# Changing a helical minibinder against a Bacteroidota ATP-binding protein

The target, an ATP-binding protein from Bacteroidota or possibly one domain of it: MSFSLDTWYDNLSKSDVLFTYKGAITSELITDSLEIIENKLQESNFNPKHTKKLYNVLVESLQNLYHHSDLYKFNGTPSKYVVFTILKQGDSFKVITGNFIKKDKIHFIKDRIEQLNSLSNEEIKALYKMVLNNDEFSEKGGGGLGMIDIVKRTDSKLEYCFEKFAEDIYFYIFGFNV

The starting binder, 77 residues long: MIKWSKLIYSLRLLAEKLIKLLKKAKKKGNKEMAKEIKKYIKLVLNAYSNDDDEYTDEEKQEIIEAAREFIKWVKKQ

Modelled complex:
Amino acid sequence: MSFSLDTWYDNLSKSDVLFTYKGAITSELITDSLEIIENKLQESNFNPKHTKKLYNVLVESLQNLYHHSDLYKFNGTPSKYVVFTILKQGDSFKVITGNFIKKDKIHFIKDRIEQLNSLSNEEIKALYKMVLNNDEFSEKGGGGLGMIDIVKRTDSKLEYCFEKFAEDIYFYIFGFNV
Amino acid sequence: MIKWSKLIYSLRLLAEKLIKLLKKAKKKGNKEMAKEIKKYIKLVLNAYSNDDDEYTDEEKQEIIEAAREFIKWVKKQ
């Protein structure tokens, strides 16, 4: 095993970081993180329409981490241990998340990302409208709306990587530009 | 004054709660309740999905309050 979460995280922190977190995710963390990020963006001269777009995709990203992270005993107590990082890249942002997942979830996540990456902007808009109008499409754990909303708002390709961390446990890295 | 991030997060959580209630109503065969819940899901998701200019922050807050009262009513049925 050559993957080191701490090394990977430390390398992210060498970039121009707007916000970063490594640890257990809770509903309180989500609320606190969104408030901190909003305060930082209000102190800066970023375009307000762009920052509202960022808030929306951050809500989806954080909900995704909260609902879909598997419990893993990292540093003692089992928790939904995650990484959530926002990098500044000139006038744009890079959002990067990391969380533990069981091996059997990899194919579902990969297939969903590849599906979304294969769709045109018009196909994404049509899919988003279908999800909004189909009350039964709402899936447990947010995979249905979350990534679609991100692509619809950002027009970004979704980046992903699966790093084997232990038998049957992977560290899932997810990224997109805003 | 409610921060934008809290406004959007509230709408997202309300949508999730309403969707769970819809599934319960459909499972029980309560078609009239399911119809009412669908109306609120559309209202909340439209407010959530809208970036600018269709819904003011005040209108979003009103939708949040209405959805919360509706959920409270549904749970007492």

The target's site has a hydrophobic patch of Ile30, Leu34, Tyr55 and Val59, bordered by polar residues including Glu38, Glu60, Gln63 and His67. It also takes in Tyr128, Lys152, Arg153 and a loop carrying Asp135 and Phe137. The binder meets it mainly through its first two helices.

All structures and effects on binding here are a model's estimates, presumably reasonable but not measured. Each step alters the reference, the best design so far.

## Step 1: Y9T, E16L and K26Y

With Y9T, E16L and K26Y, the design is predicted to bind worse. The model cannot place it reliably, so only the old contacts offer clues. In the first helix, Tyr9 covers the target's hydrophobic patch, Glu16 hydrogen-bonds to target Gln63 and His67, and Lys26 grazes target Asp135. Threonine probably covers less, and leucine's side chain cannot hydrogen-bond. The starting design remains the reference.

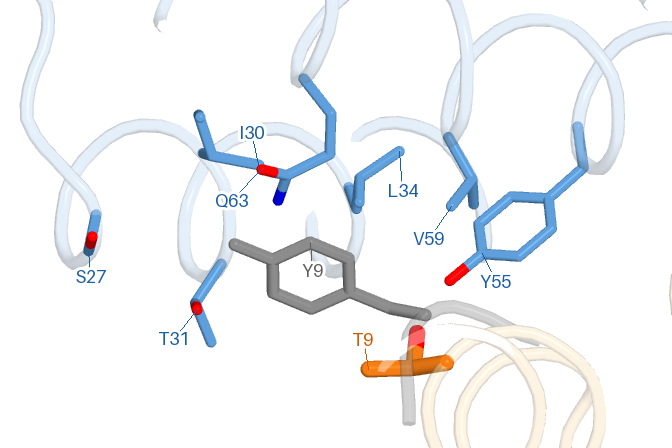
Y9T, with the old side chain gray, the new one orange, and target residues including Ile30, Leu34 and Val59 blue. Each close-up shows one of several predicted models, with close polar atoms joined by dashes; the text goes by what most predictions agree on, which may be fewer bonds.

## Step 2: S5E, K23Q and K38E

S5E, K23Q and K38E make binding far less likely, by the model, and are dropped. No dependable complex emerges. In the reference, Ser5 hydrogen-bonds to target Glu38, Lys38 forms a salt bridge with target Asp135, and Lys23 only brushes the target's loop. Both new glutamates would face acidic residues, suggesting repulsion.

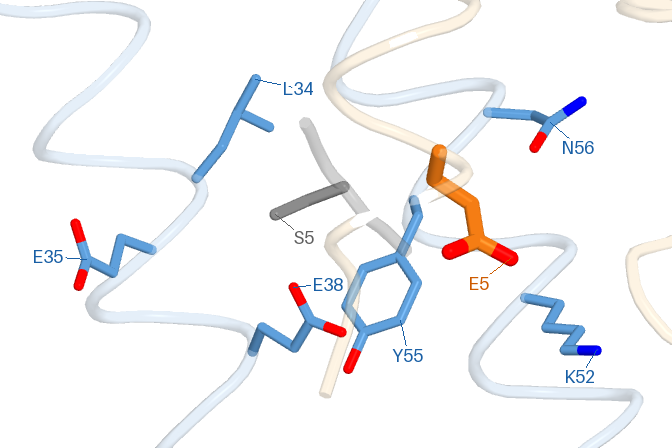
S5E, with the variant laid onto the reference pose, near target Leu34, Glu35 and Glu38.

## Step 3: Y48F and S49D

The pair Y48F and S49D is predicted to improve binding. In the second helix, Asp49 keeps serine's backbone hydrogen bond to target Arg153, adds a salt bridge to it and hydrogen-bonds to target Tyr128. These gains may outweigh the like charge of nearby target Asp149. Phe48 gives up tyrosine's hydrogen bonds and makes only light contact.

The binder also shifts, losing hydrogen bonds near its N-terminus, and neither change can be credited alone. Both enter the reference.

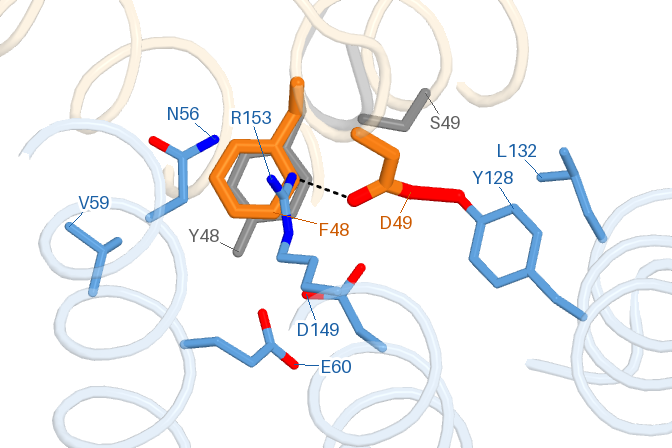
Y48F and S49D among target Asn56, Glu60, Tyr128, Asp149 and Arg153.

## Step 4: M1A, I8P and Y9K

Predicted binding is much worse with M1A, I8P and Y9K, and the reference stands. The variant's placement is uncertain. Met1 has little contact to lose, but Ile8 and Tyr9 lie against the target's hydrophobic patch. Proline probably disturbs the first helix, while lysine would bring a charge onto a nonpolar surface.

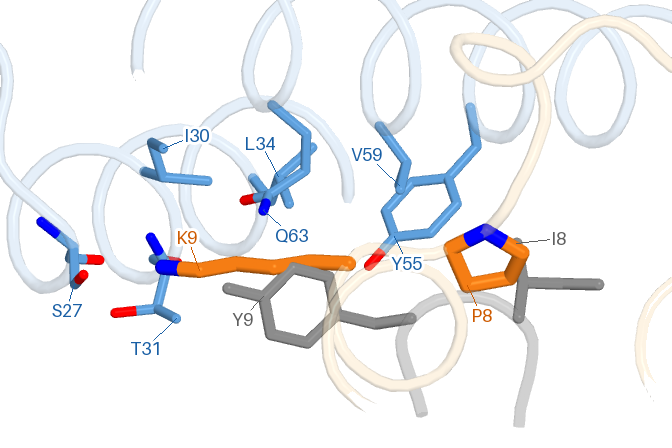
Y9K and I8P, with the variant laid onto the reference pose, beside target Ile30, Leu34, Tyr55 and Val59.

## Step 5: R12N and D49L

The design carrying R12N and D49L is far less likely to bind, by the model. Asn12 still touches target Val59 but lacks arginine's salt bridge to target Glu60. Leu49 rests against target Tyr128 and Asp149, without aspartate's bridge to target Arg153. Losing charge pairing on both helices plausibly outweighs the contacts gained elsewhere. Neither change is kept.

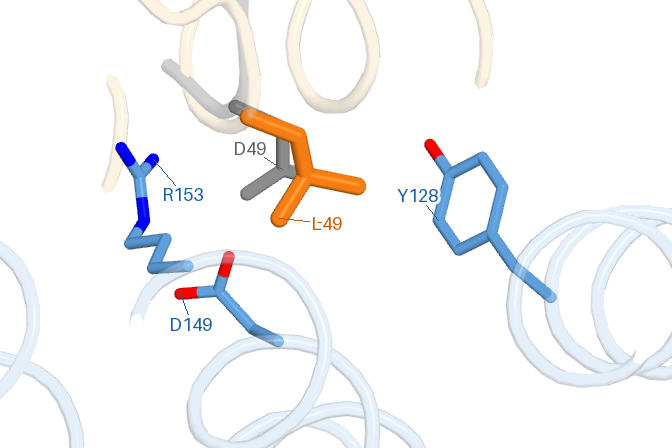
D49L beside target Tyr128, Asp149 and Arg153.

## Step 6: E16Y, I41V and F48Y

Together, E16Y, I41V and F48Y worsen predicted binding and are set aside. Tyr48 recovers hydrogen bonds to target Asn56 and Glu60. Tyr16, however, finds no lasting partner where glutamate bonds to target Gln63 and His67, and Val41 loses a faint contact with target Phe137. The loss of Glu16 is a plausible cause, though it is not isolated.

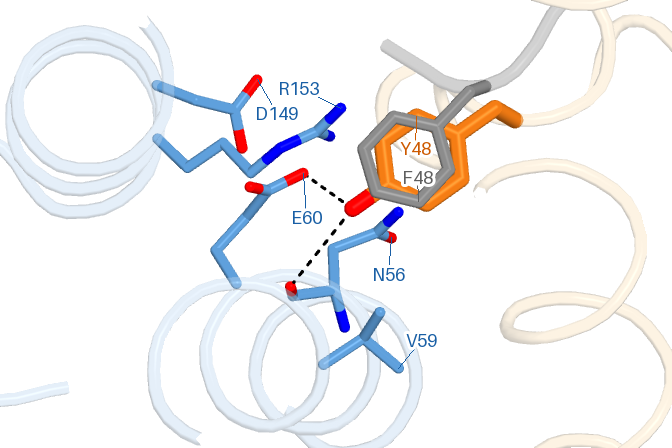
F48Y near target Asn56, Val59 and Glu60.

## Step 7: W4T, K38R and D49L

With W4T, K38R and D49L, the model finds binding much less likely and gives no trustworthy arrangement. Threonine is probably too small to replace Trp4 against target Lys52 and Tyr55, and Leu49 again removes the charge facing target Arg153. Arg38 at least preserves the charge that suits target Asp135. The reference is unchanged.

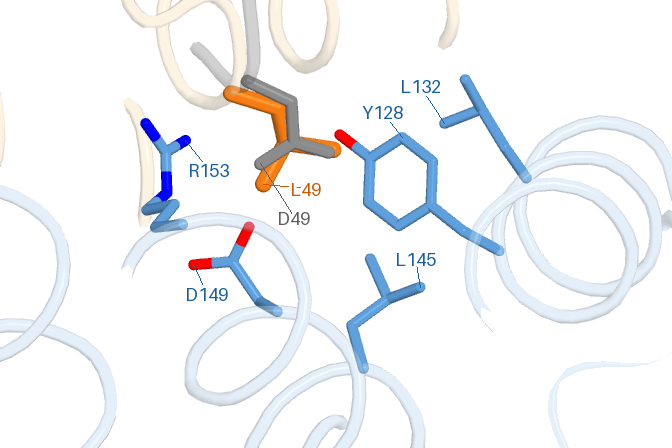
D49L with target Tyr128, Leu132, Leu145, Asp149 and Arg153.

## Step 8: W4Y

The single change W4Y gives a design predicted to bind better. Like tryptophan, Tyr4 lies against target Lys52 and Tyr55, and it restores a backbone hydrogen bond to target Glu38. Its neighbour Lys3 now touches that glutamate and hydrogen-bonds to target Asn39 and Gln42. The smaller ring may let the start of the helix settle more closely. This design becomes the reference.

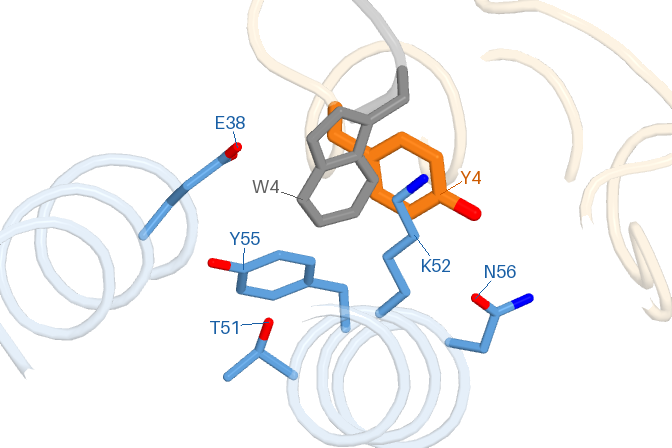
W4Y beside target Glu38, Lys52 and Tyr55.

## Step 9: S5M, K42Y and D53E

Binding becomes less likely, by the model, after S5M, K42Y and D53E. Met5 keeps the backbone hydrogen bond to target Glu38 but loses the one from serine's hydroxyl. Tyr42 exchanges a bond to target Asn133 for one to the backbone of target Leu132. In a binder loop, Glu53 loses aspartate's salt bridge to target Lys52. Any of these losses could matter, and none of the changes is retained.

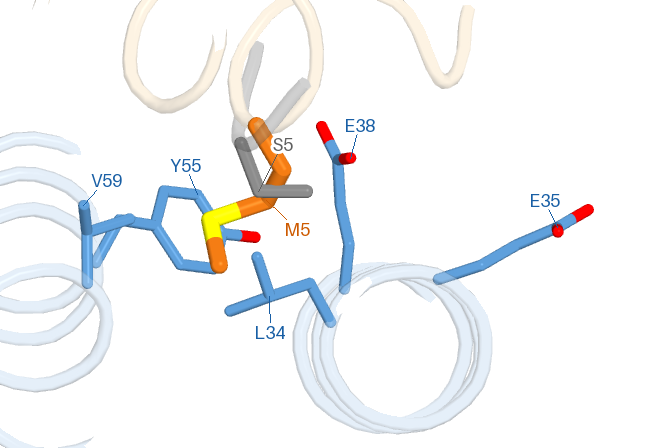
S5M among target Leu34, Glu38 and Tyr55.

## Step 10: I8L, Y9L and D51E

With I8L, Y9L and D51E, the design is more likely to bind, by the model. Leu9 contacts target Ile30, Leu34, Val59 and Gln63 as tyrosine does, though without the hydrogen bond to the glutamine. Leu8 trades target Val59 for Tyr55, while binder Phe48 gains contact with that valine. Position 51 has no stable contact before or after. A closer hydrophobic fit is a reasonable inference, and all three changes carry forward.

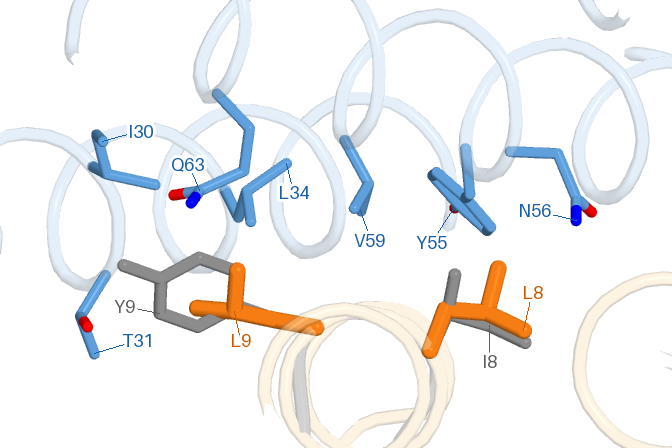
Y9L and I8L with target Ile30, Leu34, Tyr55, Asn56 and Val59.

## Step 11: Y4R, K38S and L45A

Y4R, K38S and L45A sharply lower predicted binding and are discarded. The model settles on no clear complex. The changes remove the ring lying against target Lys52 and Tyr55, the lysine paired with target Asp135, and a leucine that only skims the site. The first two look the more costly.

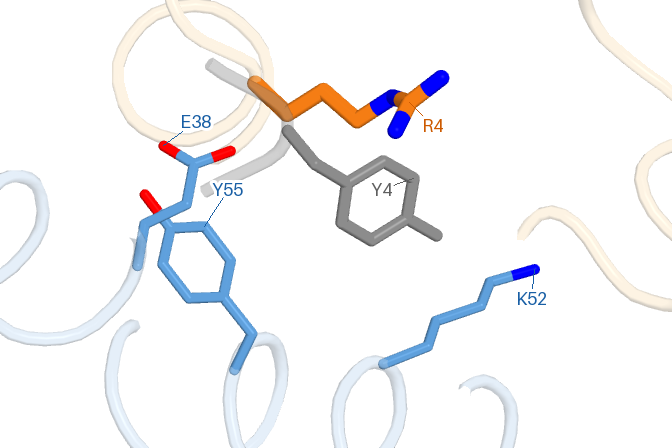
Y4R near target Glu38, Lys52 and Tyr55.

## Step 12: I19T and K23D

I19T and K23D leave predicted binding about the same, so the reference stays. Thr19 keeps contact with target Phe137 and also reaches Ser138 and Gly141 in the same loop. Asp23 loses lysine's contact with target Phe137 and its bond to the Ser138 backbone. Either the effects offset each other or these loop contacts contribute little.

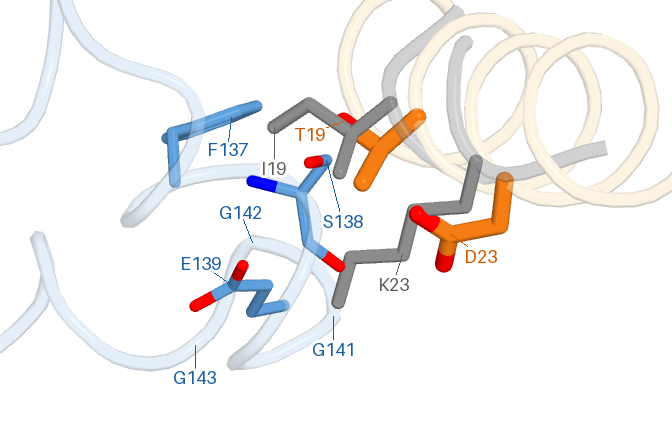
I19T and K23D beside target Phe137, Ser138 and Gly141.

## Step 13: I2M and I19T

The model rates the design with I2M and I19T about as likely to bind as the reference, which is retained. Position 2 has no persistent contact either way. Thr19 now only grazes target Phe137, which loses binder Leu22 and gains binder Leu45 as a partner. This loop seems to accept several arrangements.

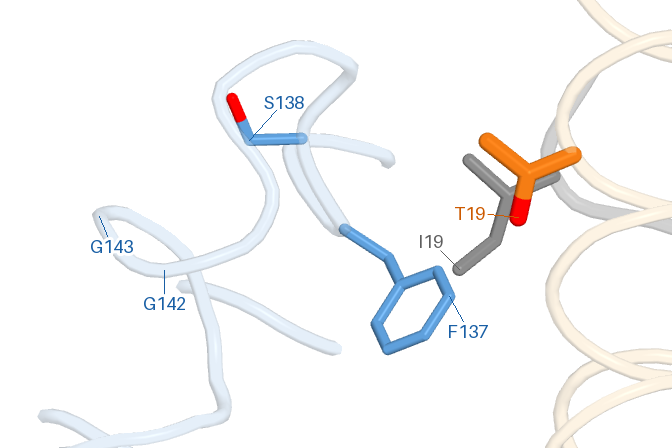
I19T near target Phe137, Ser138, Gly142 and Gly143.

## Step 14: L9Q

L9Q alone makes predicted binding far worse and is rejected. Gln9 hydrogen-bonds to target Thr31 and still touches target Leu34, but loses leucine's contacts with target Ile30, Val59 and Gln63. Binder Glu16 also loses its bond to target Gln63, and binder Phe48 its contact with target Glu60. A polar amide appears to be a poor substitute for hydrophobic cover here, even with a new hydrogen bond.

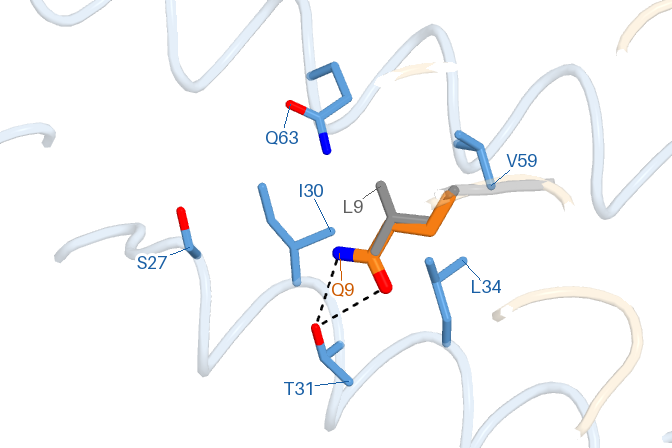
L9Q among target Ile30, Thr31, Leu34, Val59 and Gln63.

## Step 15: I2M, R12K and K23E

Predicted binding holds roughly level with I2M, R12K and K23E. Lys12 preserves the salt bridge to target Glu60, Glu23 lets go of the target's loop, and Met2 has no regular partner. Binder Glu51 gains a bridge to target Lys152 as binder Asp53 loses one to target Lys52, perhaps an even trade. The reference stands.

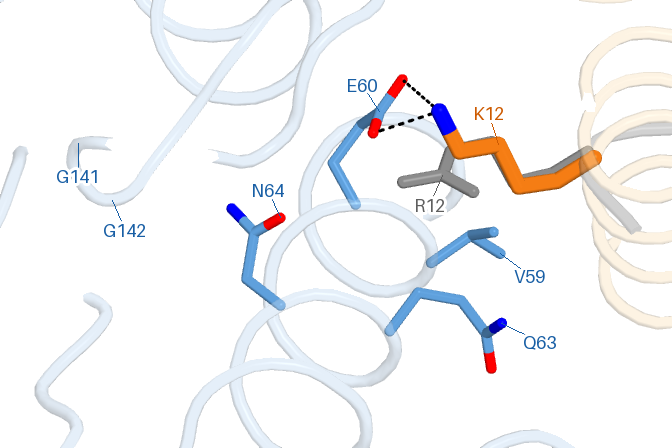
R12K beside target Val59, Glu60 and Gln63.

## Step 16: R12K

By itself, R12K makes no appreciable difference to predicted binding and is not adopted. Lysine loses arginine's contact with target Gln63, but still lies against target Val59 and pairs with target Glu60. A long, positively charged side chain thus seems sufficient here.

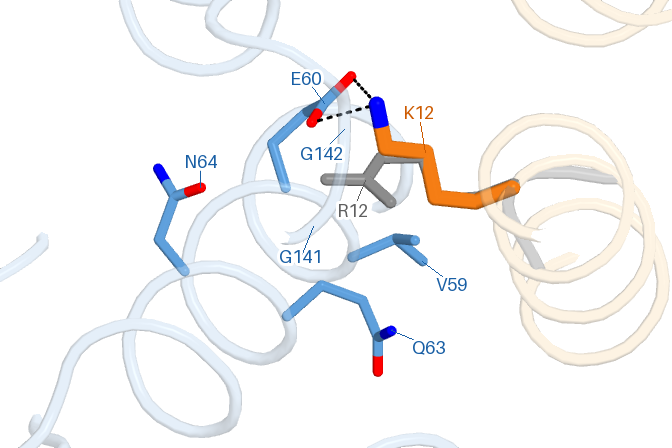
R12K with target Val59, Glu60, Gln63 and Asn64.

## Step 17: K3S, R12K and K38H

With K3S, R12K and K38H, the design is predicted to bind about as well as the reference, which stays. Ser3 hydrogen-bonds to target Glu38 in place of Asn39 and Gln42, and Lys12 maintains its bridge to target Glu60. His38 replaces the salt bridge to target Asp135 with a hydrogen bond and also bonds to the backbone of target Leu132. The new polar contacts apparently compensate for the old.

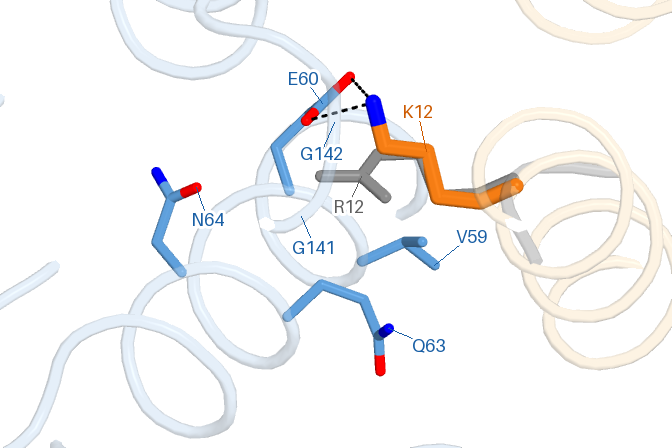
R12K near target Val59, Glu60, Gln63 and Gly141.

## The resulting design

The best design comes from step 10 and carries W4Y, I8L, Y9L, Y48F, S49D and D51E. It is predicted to bind far better than the start, with a confidently modelled interface.

Its sequence: MIKYSKLLLSLRLLAEKLIKLLKKAKKKGNKEMAKEIKKYIKLVLNAFDNEDDEYTDEEKQEIIEAAREFIKWVKKQ

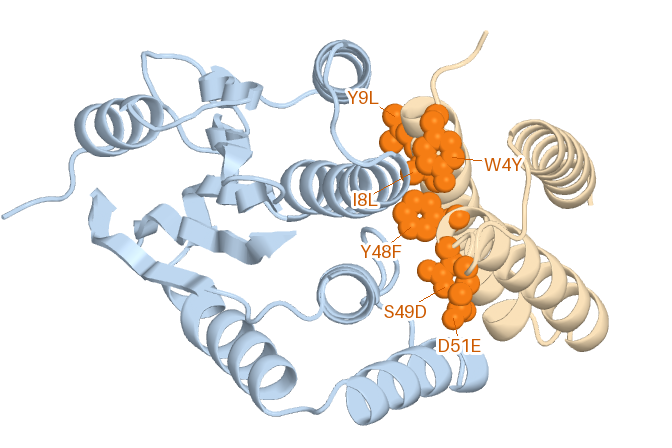
The whole final complex, with the target pale blue, the binder pale orange and side chains that differ from the start as orange spheres.

## What this target wants from a binder

The predictions favor a first helix that covers the target's hydrophobic patch. The clearest evidence comes from single changes: leucine far outperforms glutamine at binder position 9, and tyrosine outperforms tryptophan at position 4. Leu8 and Phe48 extend this surface, although each arrives alongside other changes.

Around that core, the predictions favor complementary polar groups. Binder position 12 takes arginine or lysine opposite target Glu60. Combined changes suggest keeping Asp49 opposite target Lys152 and Arg153, Ser5 beside target Glu38, Glu16 beside target Gln63 and His67, and lysine or histidine at position 38 for target Asp135. Binder positions 2, 3, 19 and 23 appear more tolerant.

The model's results argue against polar or charged residues at position 9. Less directly, they also discourage proline at 8, loss of the ring at 4, acidic residues at 5 and 38, and loss of the charges at 12, 16 and 49.